# Tuning a three-helix minibinder against an ester cyclase

The target was an ester cyclase from the Terrabacteria group.

Target sequence: MSTSTNEAIYRRLIEEGFNQGNLAVCDEIVAAGALEHQRGGGGDGTEGAKNTIKYLRSVFADFHITIDELVAVGDKVWARQRGGGTNIGSFAGQPPTGKTAFIDVIDIARFENGKMVEHWGVADQLGMMQALGLMRSPAART

Starting binder: STPEEMNRFLARQAQEAIRMVIAMLKQLAKSPKLSKKDKKEIKKGRKRFKKFLAQGSEDSDEVFKELEPARKLLLKMMKKAAQ

Folding the sequences together gives this model.
């Protein structure tokens, strides 16, 4: 599977799954045994990916991920993106705030035979907490 | 939750973010698009951040202060790998 093919598959997961809520795309793209290294999410495999999408879309109305940079190198796809929406559900155990925010996310996905088999990710969770008014900025805390 | 409980929660979230940056930098270091210099910078950064995590800080301000350079290094190497 070529690197450009893996880029297309990754974009499809983001657009159809995350941005449109089409969970069935996870059955096509995410291996049942995929390893999810990012803790606190939906967990491993195809079902883990579906759970992550459902969670994010329950927390944010108009949930959306914009891919800013995407590159395939070898069996991996690397993405720099922004994600978020309007906070209408519980986030970090807090009541909804009604505020709209988008934060940086960095993803790495590894592919085998056209399916995602491993995922790493880090989101600017502090930035989201600050933008939603759920914590003070570091400067204000000193 | 109390302010102390929130502080510890945020510290643990930031620690997990640093751990993930360390793991992602390891994956980036395998990229053929990164120079030997870039890979050395990754090695030094991973060592620094691992040492910080071993200290076990649960003070969110302290952990967030370390997370900033970790995230910047990851973004820098991500951009280089994208060229």
């Amino acid at each position: 599977m070529s690197t450009s093919t893996n880029e297309a598959i990754y974009r499809r997961l983001i657009e159809e799954g995350f941005n449109q809520g089409n969970l069935a795309v996870c059955d096509e793209i995410v291996a049942a045994g995929a390893l999810e290294h990012q803790r606190g999410g939906g967990g491993d495999g195809t079902e883990g990916a579906k759970n992550t999408i459902k969670y994010l879309r329950s927390v944010f109305a108009d949930f959306h991920i914009t891919i800013d940079e995407l590159v395939a190198v070898g069996d991996k796809v690397w993405a720099r993106q922004r994600g978020g929406g309007t906070n209408i559900g519980s986030f970090a155990g807090q009541p909804p705030t009604g505020k709209t925010a988008f934060i940086d996310v960095i993803d790495i996905a590894r592919f085998e035979n056209g399916k995602m088999v491993e995922h790493w990710g880090v989101a600017d969770q502090l930035g989201m907490m600050q933008a939603l008014g759920l914590m003070r900025s570091p400067a204000a805390r000193t | 939750s109390t302010p102390e409980e929130m502080n510890r929660f945020l510290a643990r979230q930031a620690q997990e973010a640093i751990r993930m940056v360390i793991a992602m930098l390891k994956q980036l270091a395998k990229s053929p698009k990164l120079s030997k210099k870039d890979k050395k910078e990754i090695k030094k950064g991973r060592k620094r951040f691992k040492k910080f995590l071993a200290q076990g800080s649960e003070d969110s301000d302290e952990v967030f202060k370390e997370l900033e350079p970790a995230r910047k290094l990851l973004l820098k190497m991500m951009k280089k790998a994208a060229q």

All structures and binding outcomes here were predicted by a computer model, and none was measured in an experiment.

## 1. Pro32Phe/Arg71Val

This variant was predicted to bind about as well as the starting design, which remained the current lead. In a binder loop, Phe32 kept proline's contact with target Val73 and also reached target Trp78. On helix 3, Val71 gave up arginine's packing against target Asp124 and only grazed target Ile106. A gain and a loss may have cancelled.

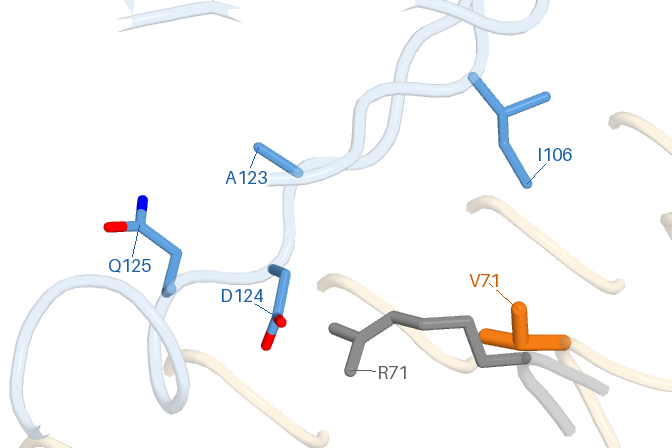
Arg71Val near target Ile106 and Asp124, with the old side chain in gray, the new one in orange and target residues in blue. The close-ups each come from a single predicted structure, whose polar contacts are dashed; the text goes by what most predictions agree on, which may be fewer bonds.

## 2. Met6Gln/Leu67Tyr/Ala81Leu

These changes were expected to help, and the variant became the current lead. On helix 1, Gln6 hydrogen-bonded to the backbone of target Leu134, which a methionine side chain is poorly equipped to do. On helix 3, Tyr67 reached target Val122 where leucine had made no lasting contact, and Leu81 covered target Val73 and Trp78 as the small alanine had not. Any of these could have contributed.

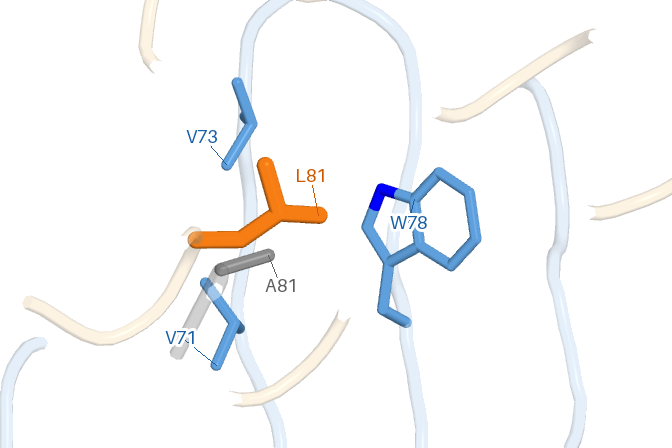
Ala81Leu beside target Val71, Val73 and Trp78.

## 3. Phe9Gly/Glu16Gln/Leu28Phe

Predicted binding was far worse, and the changes were dropped. All lay in helix 1, and the binder shifted on the target. Gly9 lost the contact with target Ala92, Gln16 lost hold of target Arg39, and Phe28 met target Ile108 instead of Trp78. Glycine also tends to loosen helices, but no single change could be blamed.

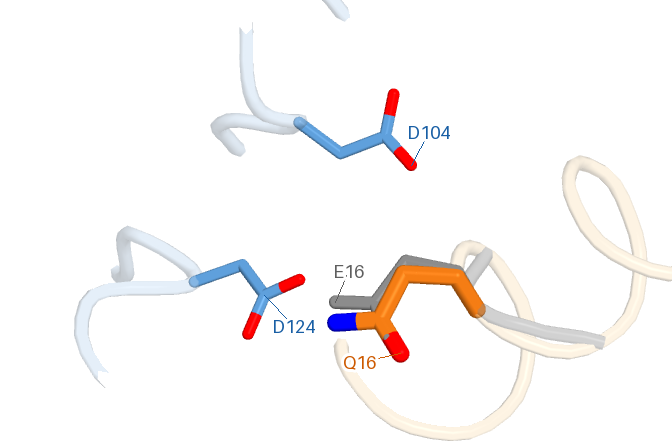
Glu16Gln with target Asp104 and Asp124, the old binder laid onto the new pose.

## 4. Glu16Trp

Tryptophan was expected to hurt and was not kept. Binder Glu16 had both rested against target Arg39 and hydrogen-bonded to its backbone. Trp16 preserved only the packing, and neighbouring binder Arg19 lost its bond to the backbone of target His37. A bulky ring may have suited this polar loop less well.

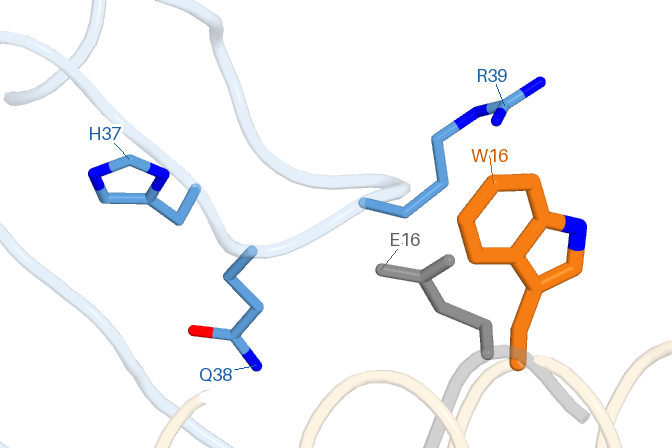
Glu16Trp beside target His37, Gln38 and Arg39.

## 5. Leu28Pro

This variant was predicted to bind far worse and was discarded. Pro28 still touched target Trp78, but binder Gln27 exchanged target Trp120 for Ile108, and contacts earlier in the helix disappeared. Proline lacks the backbone hydrogen that helical bonding needs, so distortion of helix 1 was a likely cause.

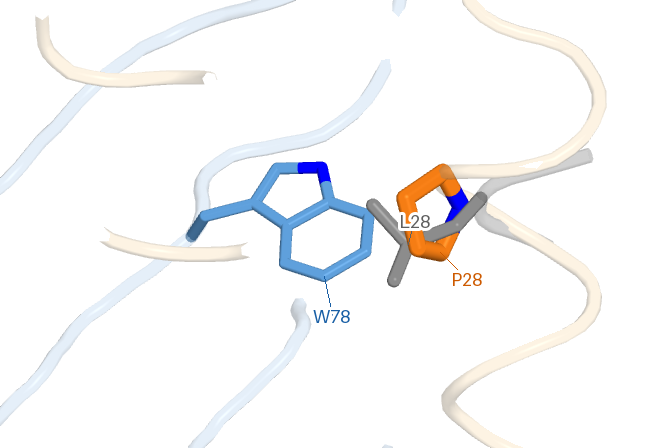
Leu28Pro against target Trp78.

## 6. Ala23Pro/Phe64Trp/Met78Arg

Together these changes were expected to hurt badly, so the current lead stood. The model could not place the binder reliably, leaving no new contacts to interpret. Plausible liabilities included a proline within helix 1, a larger ring where binder Phe64 had met target Leu126, and a charge where binder Met78 had lain against target Trp78, Ala79, Arg80 and Ile106.

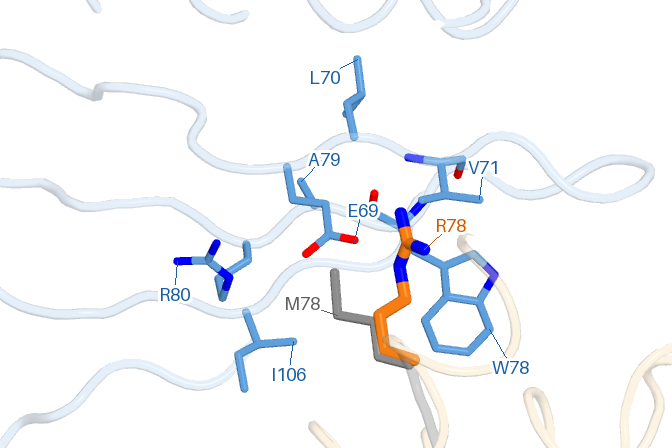
Met78Arg near target Trp78, Ala79, Arg80 and Ile106, the variant laid onto the earlier design's pose.

## 7. Gln6Met/Glu16Gln/Tyr67Leu

Predicted binding was essentially unchanged, and the current lead was retained. Met6 lost the bond to target Leu134, Leu67 left target Val122, and Gln16 only brushed target Arg39. New packing by binder Val21 and Arg71 may have compensated. Reversing the changes at 6 and 67 without penalty hinted that Leu81 mattered in variant 2, though it did not prove this.

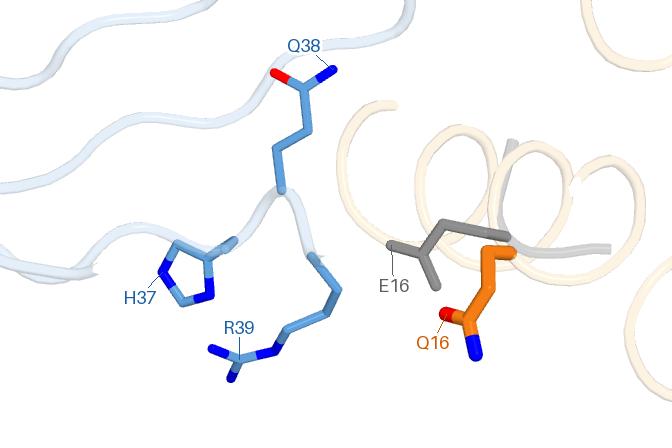
Glu16Gln beside target His37, Gln38 and Arg39.

## 8. Glu16Ala

With alanine here, the binder was predicted to bind worse, and the change was rejected. Ala16 made no sustained contact with the target. Glutamine had also lost the bond to target Arg39 in variant 7 without an overall cost, so that bond was probably only part of the explanation. A polar side chain of moderate length may simply have fitted best.

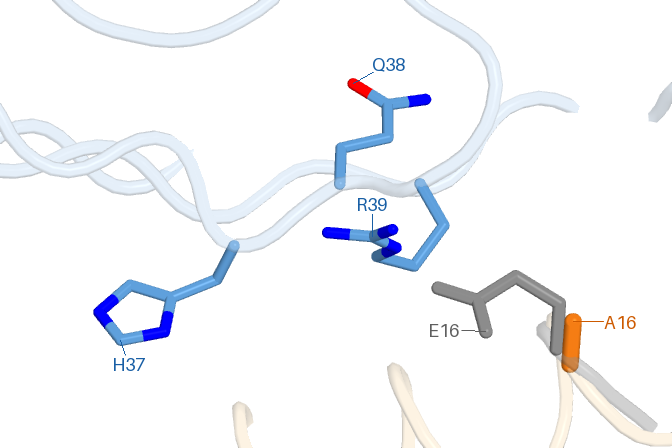
Glu16Ala beside target His37, Gln38 and Arg39.

## 9. Arg71Leu

Leucine was expected to help, and this variant became the current lead. Binder Arg71 had formed a salt bridge with target Asp104, whereas Leu71 packed against target Val122 and Asp124. Nearby, binder Tyr67 gained a hydrogen bond to target Asp124, and binder Phe64 reached target Met135. Closer seating of helix 3 apparently outweighed the salt bridge. The shorter valine of variant 1 had not made leucine's contacts.

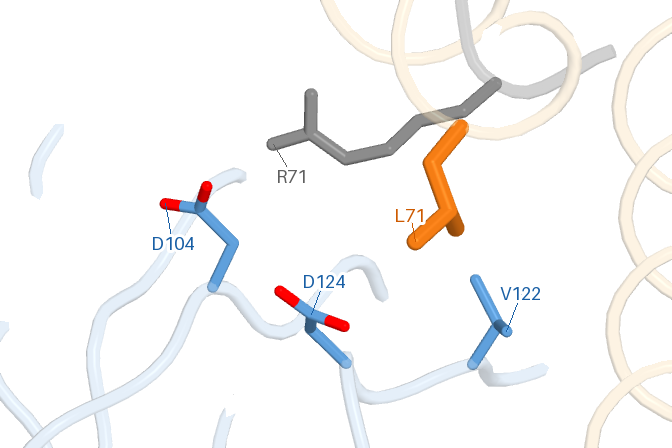
Arg71Leu among target Asp104, Val122 and Asp124.

## 10. Gln27Glu/Tyr67Asn

This pair was predicted to make little difference and was not carried forward. On helix 1, Glu27 gained a salt bridge with target Lys76 but lost contact with target Ile108. Asn67 surrendered tyrosine's packing on target Leu126 and its hydrogen bonds to target Asp124 and the adjoining backbone. The effects may have offset each other, or both may have been small.

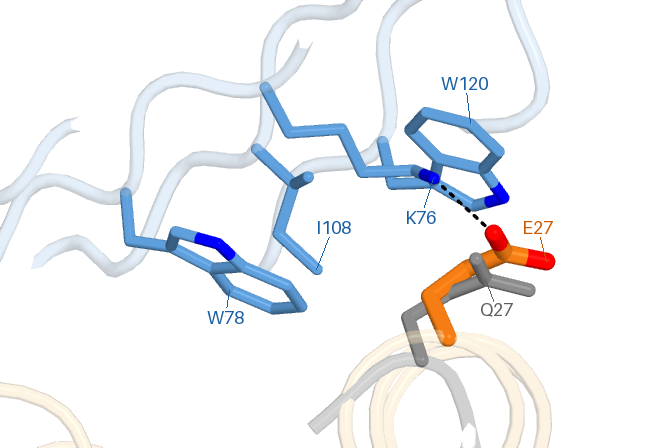
Gln27Glu among target Lys76, Trp78, Ile108 and Trp120.

## 11. Met78Arg

On its own, this change was expected to hurt severely, and it was discarded. Once more, no reliable binding arrangement emerged. Binder Met78 had covered target Trp78, Ala79 and Ile106, so arginine would probably have forced a charge onto a hydrophobic patch, close to the positive target Arg80. This change could have sufficed to explain variant 6.

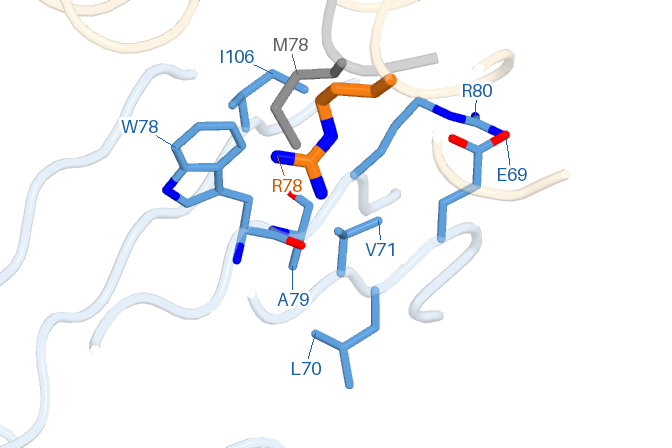
Met78Arg near target Trp78, Ala79, Arg80 and Ile106.

## 12. Leu10Glu/Met20Asn

The variant was predicted to bind better and took over as the current lead. Both changes replaced hydrophobic side chains on helix 1 with polar ones. Glu10 kept leucine's contact with target Met135, hydrogen-bonded to the backbone of target Arg136 and formed a salt bridge with target Arg141. Met20 had rested on target His37 and Trp120, while Asn20 bonded to the backbones of target Arg39 and Gly121. Both new residues found polar partners, which probably repaid the cost of shedding water.

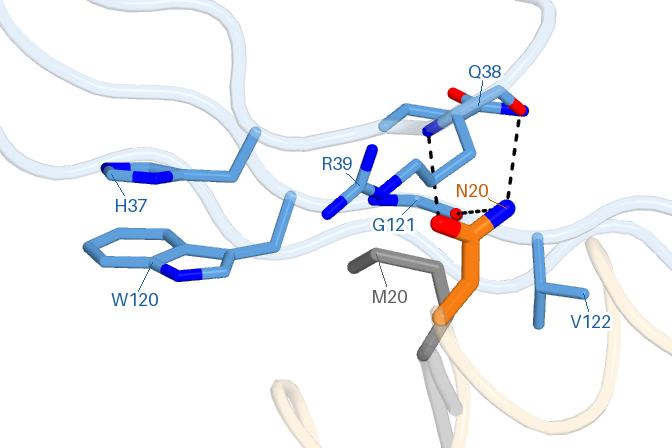
Met20Asn among target His37, Gln38, Arg39, Trp120, Gly121 and Val122.

## 13. Ala23Ser

Serine was expected neither to help nor to hurt, so alanine stayed. Either residue on helix 1 only skimmed target Trp120, and the added hydroxyl found no target partner.

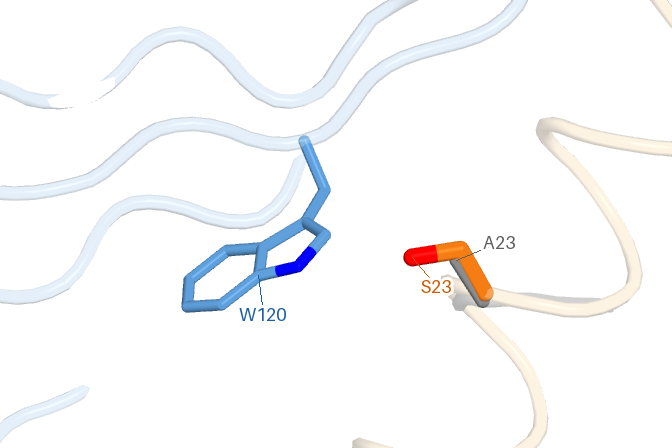
Ala23Ser near target Trp120.

## 14. Phe64Tyr

Predicted binding stayed about level, and the current lead was kept. Tyr64 retained the packing on target Leu126 but lost that on target Met135. The ring apparently did much the same job with or without a hydroxyl.

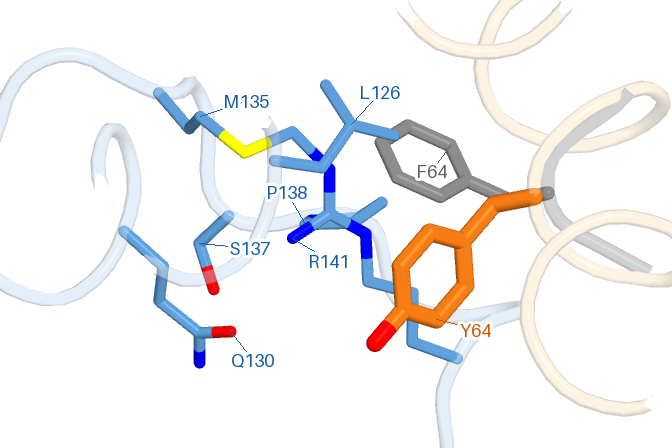
Phe64Tyr near target Leu126 and Met135.

## 15. Glu10Leu/Tyr67Leu

Restoring these starting residues was expected to hurt, and the variant was set aside. Leu10 touched target Met129 but lost the links to target Met135, Arg136 and Arg141. Leu67 no longer engaged target Asp124 or Leu126. Since Tyr67 had been replaced without net loss in variants 7 and 10, Glu10 seemed the likelier source of the decline, although it was not tested alone.

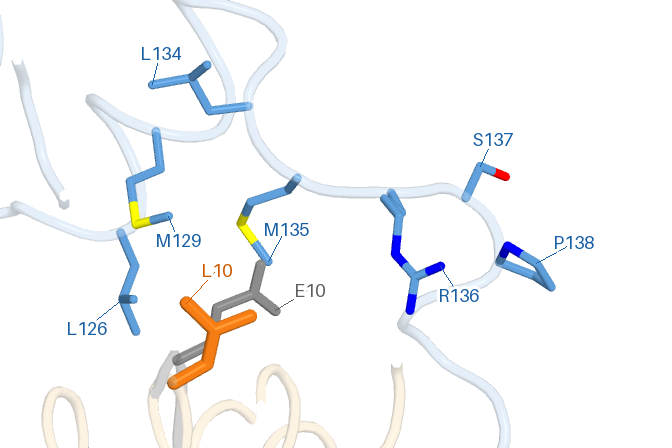
Glu10Leu near target Met129, Met135 and Arg136.

## 16. Asn20Thr

Threonine gave a binder predicted to bind far worse, so Asn20 stayed. Thr20 kept contact with target Val122 but lost the backbone bonds to target Arg39 and Gly121, and binder Glu10 lost its salt bridge. Polarity alone was evidently insufficient. Asparagine's amide can donate and accept hydrogen bonds at a reach that the short, branched threonine probably could not match.

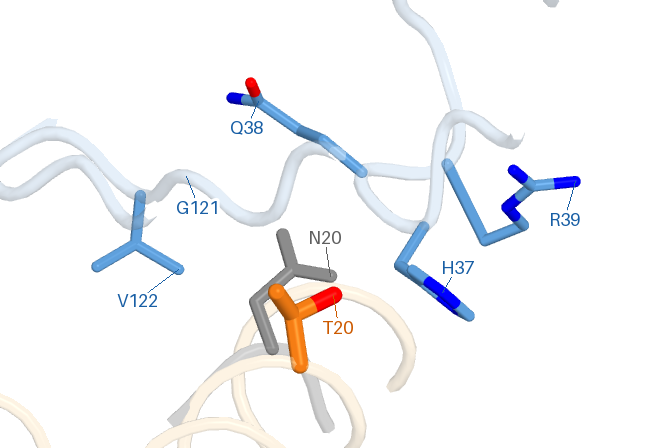
Asn20Thr among target Gln38, Arg39, Gly121 and Val122.

## 17. Phe9Trp/Gln27Phe

The larger aromatic residues were expected to hurt greatly and were not adopted. Trp9 exchanged target Ala92 for Met135, while Phe27 added target Lys76 to glutamine's contacts with target Trp78, Ile108 and Trp120. However, binder Asn20 lost its bond to target Gly121, and binder Gln13 its bond to target Gln125. Extra bulk may have displaced helix 1 from these partners.

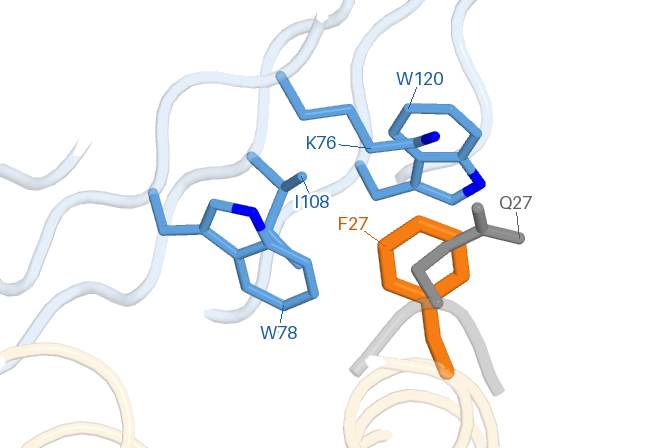
Gln27Phe among target Lys76, Trp78, Ile108 and Trp120.

## 18. Ala14Phe/Gln27Val

This variant was predicted to bind worse, leaving the current lead in place. On helix 1, Phe14 packed on target Leu126, which alanine had scarcely reached, and Val27 traded target Trp78 for Lys76. The hydrogen bonds from binder Asn20 to target Gly121 and from binder Gln13 to target Gln125 vanished again, suggesting that new packing had come at the expense of polar alignment.

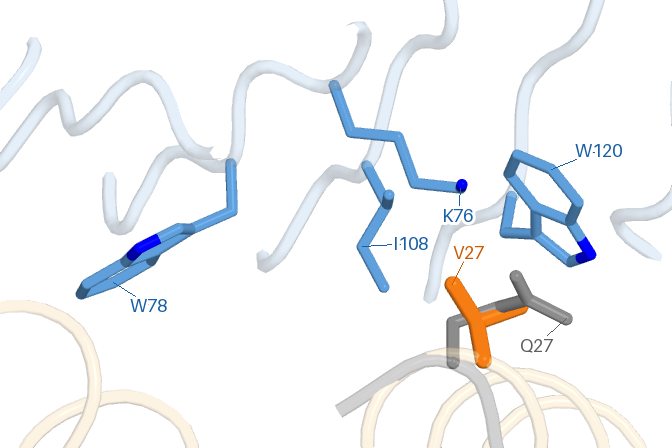
Ala14Phe/Gln27Val, showing Gln27Val among target Lys76, Trp78, Ile108 and Trp120.

## 19. Gln6His/Phe64Arg

No appreciable change in binding was predicted, and the pair was not kept. His6 stayed against target Arg136 and added a bond to the backbone of target Leu134. Arg64 preserved the packing on target Leu126 and Met135, presumably through its long carbon chain. Binder Glu10 lost its salt bridge with target Arg141, so that interaction seemed dispensable in this setting.

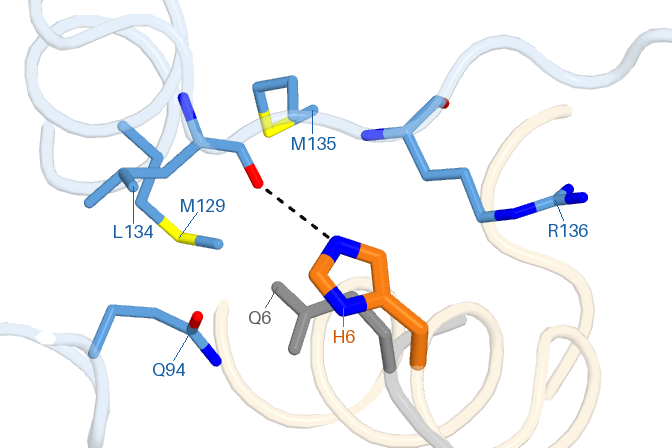
Gln6His near target Leu134, Met135 and Arg136.

## What the predictions favored

The best design was variant 12, carrying Met6Gln/Leu10Glu/Met20Asn/Leu67Tyr/Arg71Leu/Ala81Leu. It was predicted to bind far better than the starting design, with a confidently modelled interface.

Final binder: STPEEQNRFEARQAQEAIRNVIAMLKQLAKSPKLSKKDKKEIKKGRKRFKKFLAQGSEDSDEVFKEYEPALKLLLKMMKKLAQ

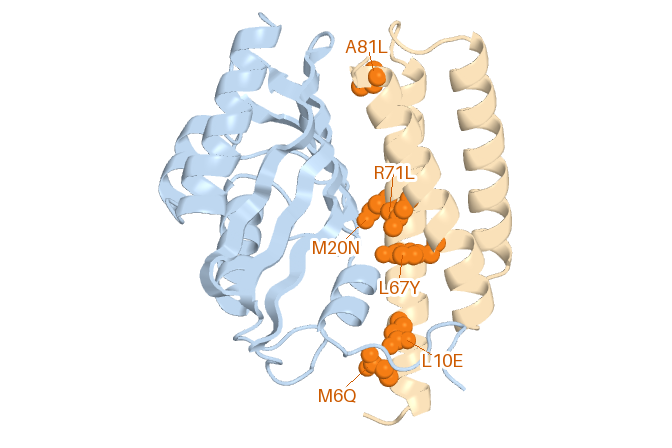
The final complex, with the target in pale blue, the binder in pale orange and side chains that differ from the start as orange spheres.

The predictions favored hydrophobic side chains over the target's strands. Binder Met24, never varied, lay across target Ile106, Ile108, Trp120 and Val122. Binder Leu28, Met78 and Leu81 gathered around target Trp78, and binder Leu71 did better against target Val122 and Asp124 than a salt-bridging arginine had done.

Along the target's loops, the predictions favored well-placed polar groups. The clearest was binder Asn20, which bonded to the backbones of target Arg39 and Gly121. Binder Glu16 beside target Arg39 was preferred to alanine or tryptophan, and binder Glu10 near target Arg136 and Arg141 had support from combined changes. Binder positions 6, 23, 64 and 67 appeared more forgiving.

The predictions disfavored arginine at binder position 78, proline within helix 1 and threonine at position 20. They also disfavored combinations that added bulk to helix 1 and made its face more hydrophobic at the cost of its hydrogen bonds.